# A minibinder interface on an EthD domain-containing protein

A phenylalanine on one helix of the target, an EthD domain-containing protein, lay at the centre of the site. The 76-residue starting binder covered it with its third and fourth helices.

Target: MSGTGTFSVSFTYVNDPKASFDLDYYLKTHMPLVESKWKEFGLLGYKVVQYDTSDPDNQPPLRVVCISTWKDEASWKNAFAQSCTAAILDDVPNFSSIPVKPYTGIFY

Starting binder: DEELVKYLSFEELKRFLIRILRKALRRNRNSKRRELIKEVVEIFIERVKKAKSKKQLIHIKGWIDFFIEEFDPRFQ

Co-folded model of the target and the binder:
């Protein structure tokens, strides 16, 4: 799926004690929606990480991250500009009480 | 700023976001990426106009903030 130099977008969700996140909806509804819209525009795959928040004395700054892999940066920017992207953006409130914070990067 | 957003009404936040989007378009009128930026701005303006709640606008603002940092060369 990913190798050195592969373009990545990480979609992060902050671990705020006042925030909610519905992982079941995310995995069963949101991510299939994302694939259905962005696969044709160069989305190669993704992995979802849920961080361990069980220890009140050792809270991670993020609760969930989706690490996506793209054909290249140009493909990502083109996908983001597609009209179908509205459906993806509009779906976030259905599983997260706080906005997603995306970051671009390169796999090594 | 998240603090400013807390004090804005639904209608004030809507107007604020449209103003930010139009400013981004004006800043980039001579950019090599101006057509791409225009497409993204148009998507966001439509999402803002269609929004029915402040919660929806706060999520859209998160995406707009990312767009400005990612696609607007003046912030890179």
């Amino acid at each position: 799926m990913s190798g050195t130099g592969t373009f990545s977008v990480s979609f992060t969700y902050v671990n705020d004690p006042k925030a909610s996140f519905d992982l079941d909806y995310y995995l069963k509804t949101h991510m299939p929606l994302v694939e259905s819209k962005w696969k044709e525009f160069g989305l190669l795959g993704y992995k979802v990480v849920q961080y361990d928040t069980s220890d009140p004395d050792n809270q991670p700054p993020l609760r969930v991250v989706c690490i996506s892999t793209w054909k290249d940066e140009a493909s990502w920017k083109n996908a983001f500009a597609q009209s179908c992207t509205a459906a993806i953006l509009d779906d976030v409130p259905n599983f997260s009480s706080i906005p997603v914070k995306p970051y671009t990067g390169i796999f090594y | 700023d998240e603090e400013l957003v807390k004090y804005l009404s639904f209608e004030e936040l809507k107007r604020f976001l449209i103003r930010i989007l139009r400013k981004a378009l004006r800043r980039n009128r001579n950019s090599k990426r101006r057509e791409l930026i225009k497409e993204v701005v148009e998507i966001f303006i439509e999402r803002v106009k269609k929004a029915k709640s402040k919660k929806q606008l706060i999520h859209i603002k998160g995406w707009i903030d990312f767009f400005i940092e990612e696609f607007d060369p003046r912030f890179q």

All structures were predicted, and every outcome reflects a computed assessment of the interface rather than a measurement. Each candidate was made from, and compared with, the best design at that point, called the parent. Residues belong to the binder unless marked as the target's.

## The patch around target Phe80 and its edges

The first candidate was Arg33Lys + Phe44Tyr + Lys55Glu + Glu70Gln. Phe44 had rested on target Phe80 and Leu89, while Arg33 and Glu70 sat near like charges, target Lys77 and Glu73 respectively. Predicted affinity decreased sharply. No reliable complex emerged, leaving the cause unresolved.

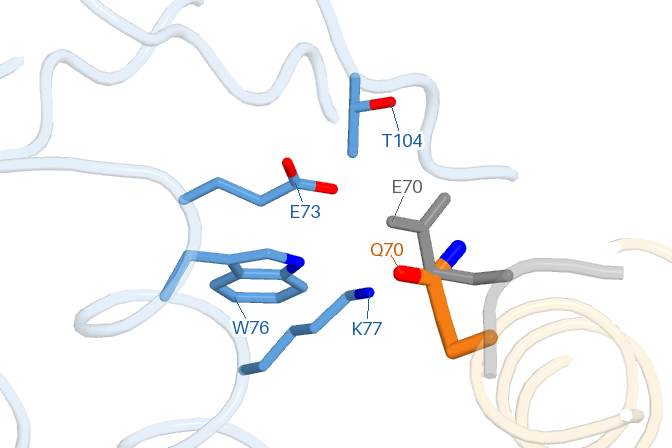
Glu70Gln is shown with the old side chain gray, the new one orange, and target Glu73, Trp76, Lys77 and Thr104 blue. The close-ups each come from a single predicted structure, whose polar contacts are dashed; the description keeps to bonds found in a majority of the models.

Glu2Phe + Val40Ile + Trp63Phe + Ile68Phe altered the helix 4 tryptophan lodged among target Phe11, Phe80, Leu89, Val100 and Pro102. The modelled interaction became much weaker. Ile40 kept the valine's contacts, but Phe63, though reaching target Val92, lost target Phe11 and Pro102. The smaller ring probably underfilled this hydrophobic pocket.

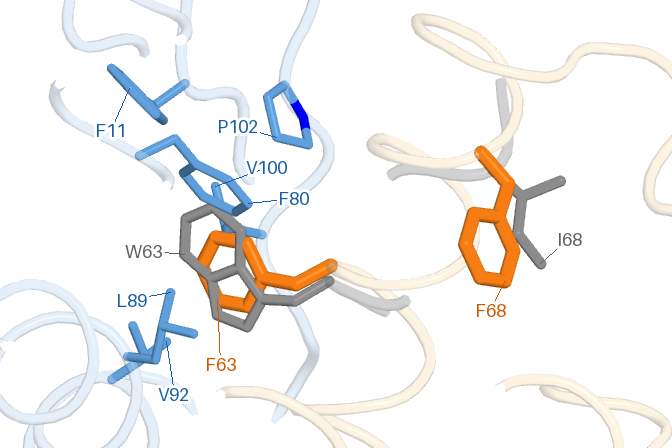
Trp63Phe + Ile68Phe appears with target Phe11, Phe80, Leu89 and Pro102.

In Arg33Trp + Val40Ile + Gly62Tyr, the original valine touched target Phe80 and Ala81, and the glycine grazed target Pro99. The combination was expected to hurt greatly. Tyrosine may have crowded the target loop, but no dependable structure was available to check this.

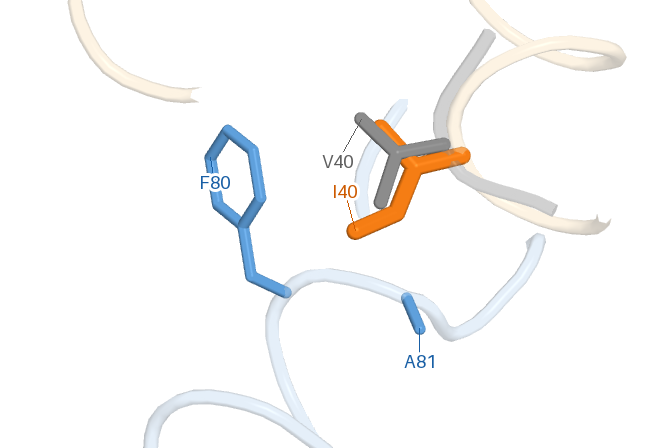
Val40Ile is drawn beside target Phe80 and Ala81.

Glu2Asp + Arg47Tyr replaced a helix 3 arginine that lay against target Ala86 and formed a salt bridge with target Asp90. Predicted affinity fell steeply, and the binder's placement became uncertain. Tyrosine cannot supply that charge pairing, a plausible cause.

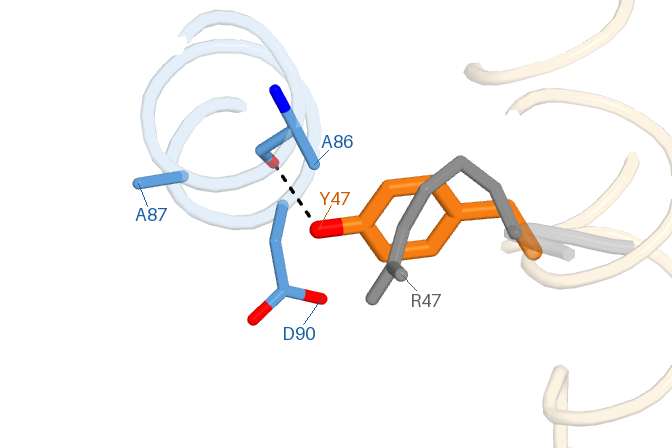
Arg47Tyr is shown with target Ala86, Ala87 and Asp90.

Ile58Leu + Phe66Leu + Glu70Gly changed helix 4, where Ile58 met target Pro99, Phe66 met target Trp76, Phe80 and Pro102, and Glu70 hydrogen-bonded to target Thr104. A far weaker modelled interaction followed, without a trustworthy arrangement. Lost aromatic packing or a helix loosened by glycine could have contributed.

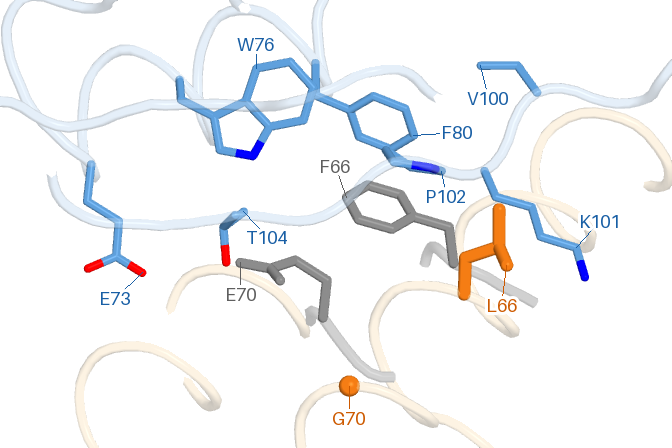
Phe66Leu + Glu70Gly appears with target Trp76, Phe80, Pro102 and Thr104.

Ile43Gly + Arg47Leu exchanged the helix 3 residues facing target Ala81, Ala86 and Asp90. Predicted affinity decreased greatly. The complex was poorly defined, perhaps because both a hydrophobic side chain and the salt-bridging charge were gone.

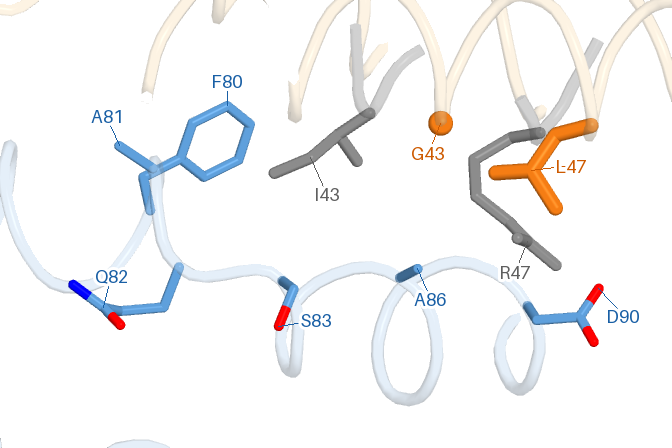
Ile43Gly + Arg47Leu is drawn with target Ala81, Ala86 and Asp90.

## The loop facing target Lys77

Glu2Leu + Arg33Glu replaced a glutamate that brushed target Lys101 and the loop arginine beside target Lys77. The modelled interaction got stronger, and this candidate became the parent. Glu33 formed a salt bridge with target Lys77, whereas Leu2 made no lasting contact. Turning repulsion into attraction was the likely benefit, although the replacements were not tested separately.

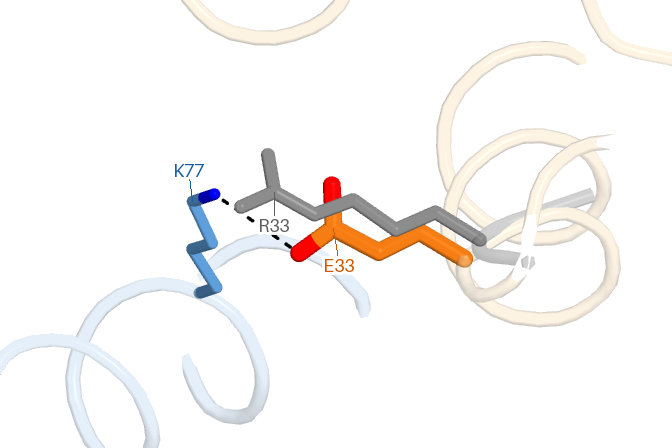
Arg33Glu is shown beside target Lys77.

## Helix 4 and its neighbours

Next came Phe44Leu + Ile58Phe + His59Asn + Phe71Leu. His59 had nestled against target Val92, Pro93, Ile98 and Pro99 and hydrogen-bonded to the backbone of target Ser96, while Phe71 touched target Lys77. Predicted affinity decreased. Asn59 bonded to the backbone of target Leu89 but kept only target Pro93 as a packing partner, and the other new side chains made little or no contact. Thinner packing overall probably explained the decline.

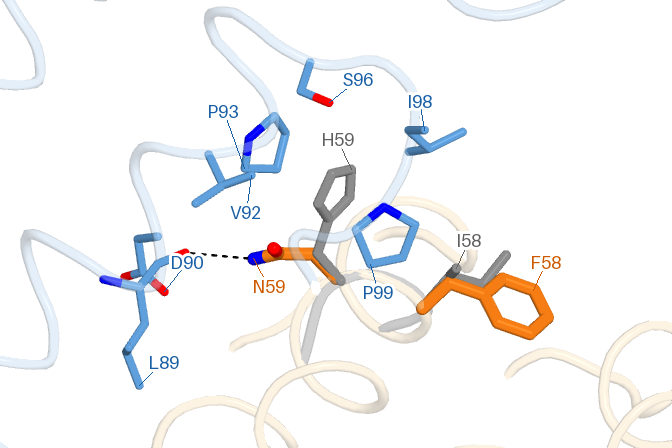
Ile58Phe + His59Asn appears with target Leu89, Pro93, Ser96 and Pro99.

Ile58Glu + Phe71Met changed residues resting on target Pro99 and Lys77, respectively. Predicted affinity was essentially unchanged, and the parent was kept. Met71 preserved its contact while Glu58 only skimmed the proline, suggesting that neither original side chain was essential.

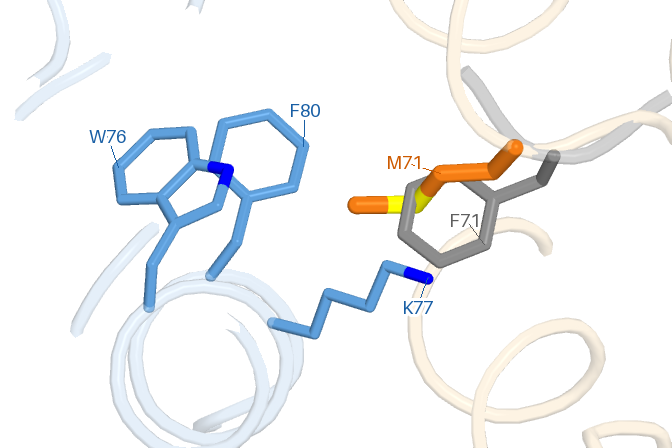
Phe71Met is drawn with target Trp76, Lys77 and Phe80.

Glu33Phe + Phe44Lys + Lys55Pro + Phe66Trp involved the salt bridge to target Lys77, a contact with target Pro93, and rings flanking target Phe80. The modelled interaction weakened drastically, and the binder found no convincing position. Possible reasons included the lost charge pair, a lysine in hydrophobic surroundings and a proline in helix 4.

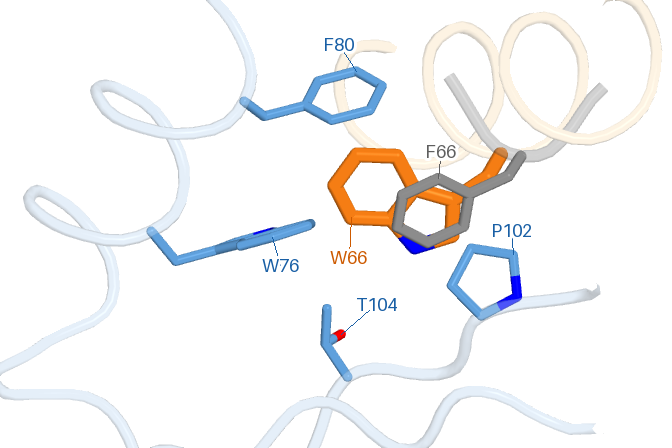
Phe66Trp is shown with target Trp76, Phe80, Pro102 and Thr104.

## Helix 3 and the central pocket

In Glu39Asn + Val40Leu + Ser53Thr + Gly62Ser, the valine had covered target Phe80 and Ala81, while Glu39 and Gly62 scarcely reached target Ala81 and Pro99, respectively. Predicted affinity increased, and all four replacements were carried forward. Asn39 settled against target Ala81, Leu40 retained the valine's partners, and Thr53 stayed off the interface. Ser62 lay on target Pro99 and hydrogen-bonded to the backbone of target Val100. A closer fit along both helices may have produced the gain.

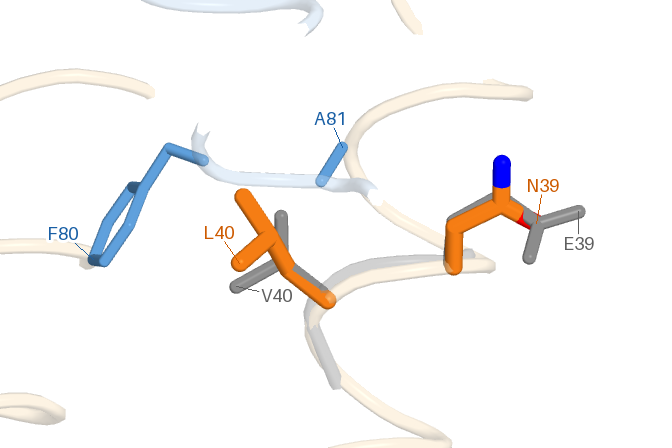
Glu39Asn + Val40Leu appears beside target Phe80 and Ala81.

Leu36Arg + Leu40Phe + Phe44Ile + Glu70Pro altered helix 3 contacts with target Lys77, Phe80, Ala81 and Leu89, along with the hydrogen bond to target Thr104. The set was expected to hurt severely. Ile44 hardly reached target Leu89, Pro70 made no steady contact, and the Glu33 salt bridge disappeared. Arg36 placed a positive charge against target Lys77, which may have disturbed that pairing.

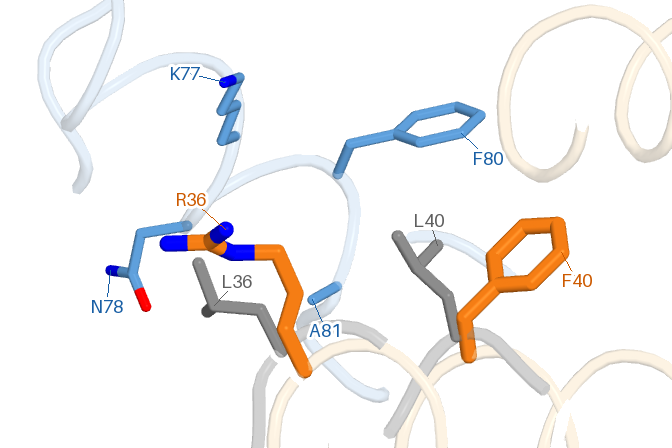
Leu36Arg + Leu40Phe is drawn with target Lys77, Phe80 and Ala81.

Glu33Leu + Leu36Phe + Glu70Asp replaced residues that engaged target Lys77, Ala81 and Thr104. There was a large decrease in predicted affinity. Leu33 and Asp70 both disengaged, and Phe36 kept only target Lys77. Leucine cannot form a salt bridge, and aspartate was probably too short to reach the target threonine.

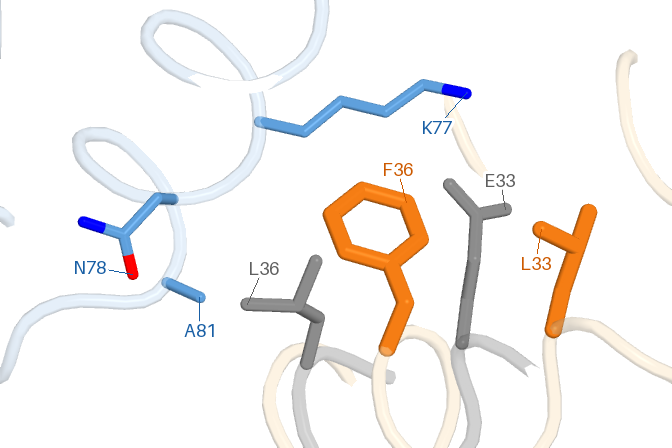
Glu33Leu + Leu36Phe is shown with target Lys77, Asn78 and Ala81.

Ile43Met + Phe66Gln + Phe67Gln followed. Ile43 had sat on target Ala81, Ser83 and Ala86, Phe66 on target Trp76, Phe80, Pro102 and Thr104, and Phe67 at the fringe of target Phe80. The modelled interaction got much weaker. Met43 shifted to target Leu89, which Phe44 no longer touched. Gln66 bonded to the backbone of target Val100, apparently a poor exchange for packing against aromatic rings.

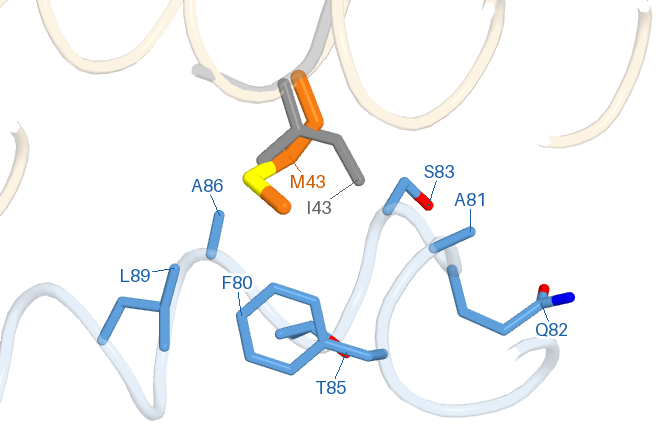
Ile43Met appears with target Ala81, Ser83, Ala86 and Leu89.

Ile43Asp + Trp63Met changed the same isoleucine together with the pocket tryptophan. Predicted affinity dropped far below the parent's. Asp43 made no stable contact, and Met63 lost target Phe11, Val92 and Val100. As with Phe63, a smaller side chain seemed unable to fill the pocket, although the charge at position 43 could also have mattered.

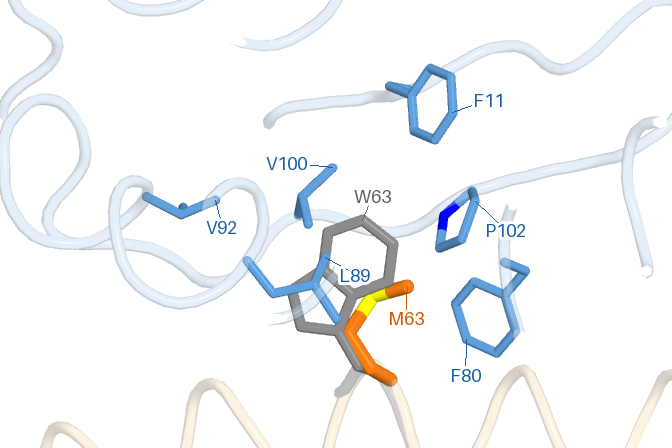
Trp63Met is drawn with target Phe11, Phe80, Val92 and Val100.

## The ends of helix 4

In Lys55Gln + Glu70Gln + Pro73Val, the lysine had lightly touched target Pro93 and Ser97, the glutamate had bonded to target Thr104 near target Glu73, and the proline had no steady contact. The modelled interaction strengthened, making this the new parent. Gln55 hydrogen-bonded to the backbone of target Ser97. Gln70 bonded to target Glu73 and Trp76 and leaned on target Lys77, while Val73 remained unengaged. New hydrogen bonds and relief of charge repulsion probably contributed. Glu70Gln had also been in the first candidate, so that loss likely depended on its companions or its parent.

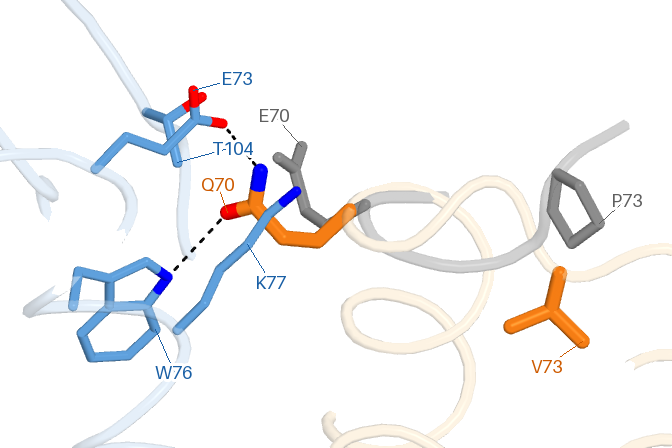
Glu70Gln + Pro73Val is shown with target Glu73, Trp76, Lys77 and Thr104.

Of the positions changed in Glu46Asp + Val48Ile + Lys61Leu + Gln70Lys, only Gln70 had consistently touched the target. Predicted affinity held about level, so the parent stayed. Lys70 lay against target Trp76 and hydrogen-bonded to target Thr104 and, through backbone, target Lys77. These contacts may have offset the loss of the glutamine's bonds.

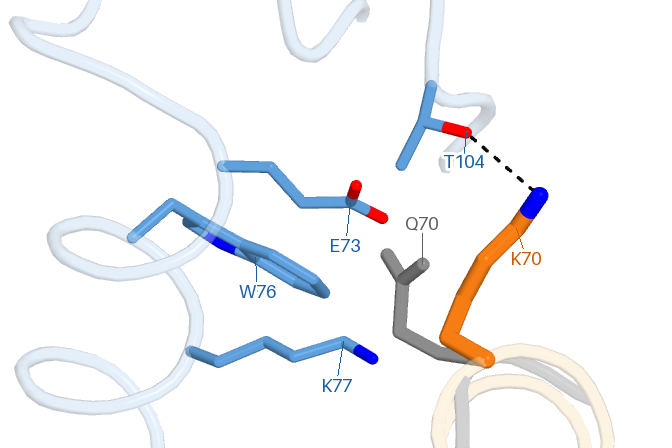
Gln70Lys appears with target Glu73, Trp76, Lys77 and Thr104.

## The whole interface

The best design carried Glu2Leu + Arg33Glu + Glu39Asn + Val40Leu + Ser53Thr + Lys55Gln + Gly62Ser + Glu70Gln + Pro73Val. Its interface was confidently modelled, and its predicted interaction was far stronger than the starting binder's.

Final binder: DLELVKYLSFEELKRFLIRILRKALRRNRNSKERELIKNLVEIFIERVKKAKTKQQLIHIKSWIDFFIEQFDVRFQ

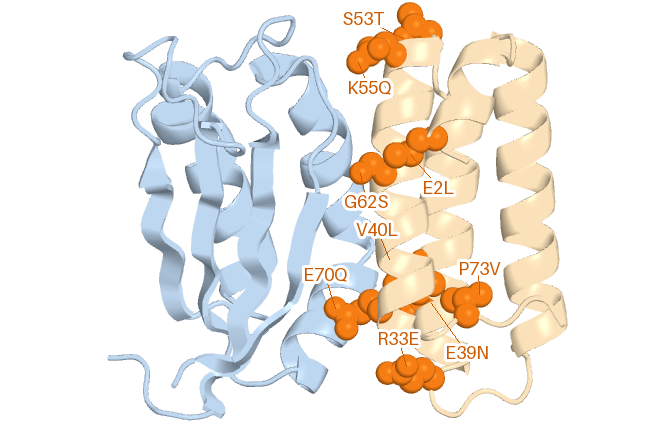
The final complex is shown with the target pale blue, the binder pale orange and side chains differing from the start as orange spheres.

Because replacements came in groups, preferences at single positions remained inferences. The predictions favored an aromatic core: Trp63 in the pocket beside target Phe80, Phe66 against target Trp76 and Pro102, and Phe44 on target Leu89. Aliphatic Leu36, Leu40 and Ile43 covered the surface around target Ala81, and His59 fitted beside target Pro93.

At the rim, they favored complementary charges, with Glu33 facing target Lys77 and Arg47 facing target Asp90. Gln55 and a small Ser62 supplied hydrogen bonds to the target backbone, and position 70 suited a long, polar, non-acidic side chain. Positions 58 and 71 tolerated some variation. The predictions disfavored candidates that shrank the core rings, put charges on the hydrophobic face of helix 3, removed either salt bridge, or introduced proline or glycine into the contacting helices.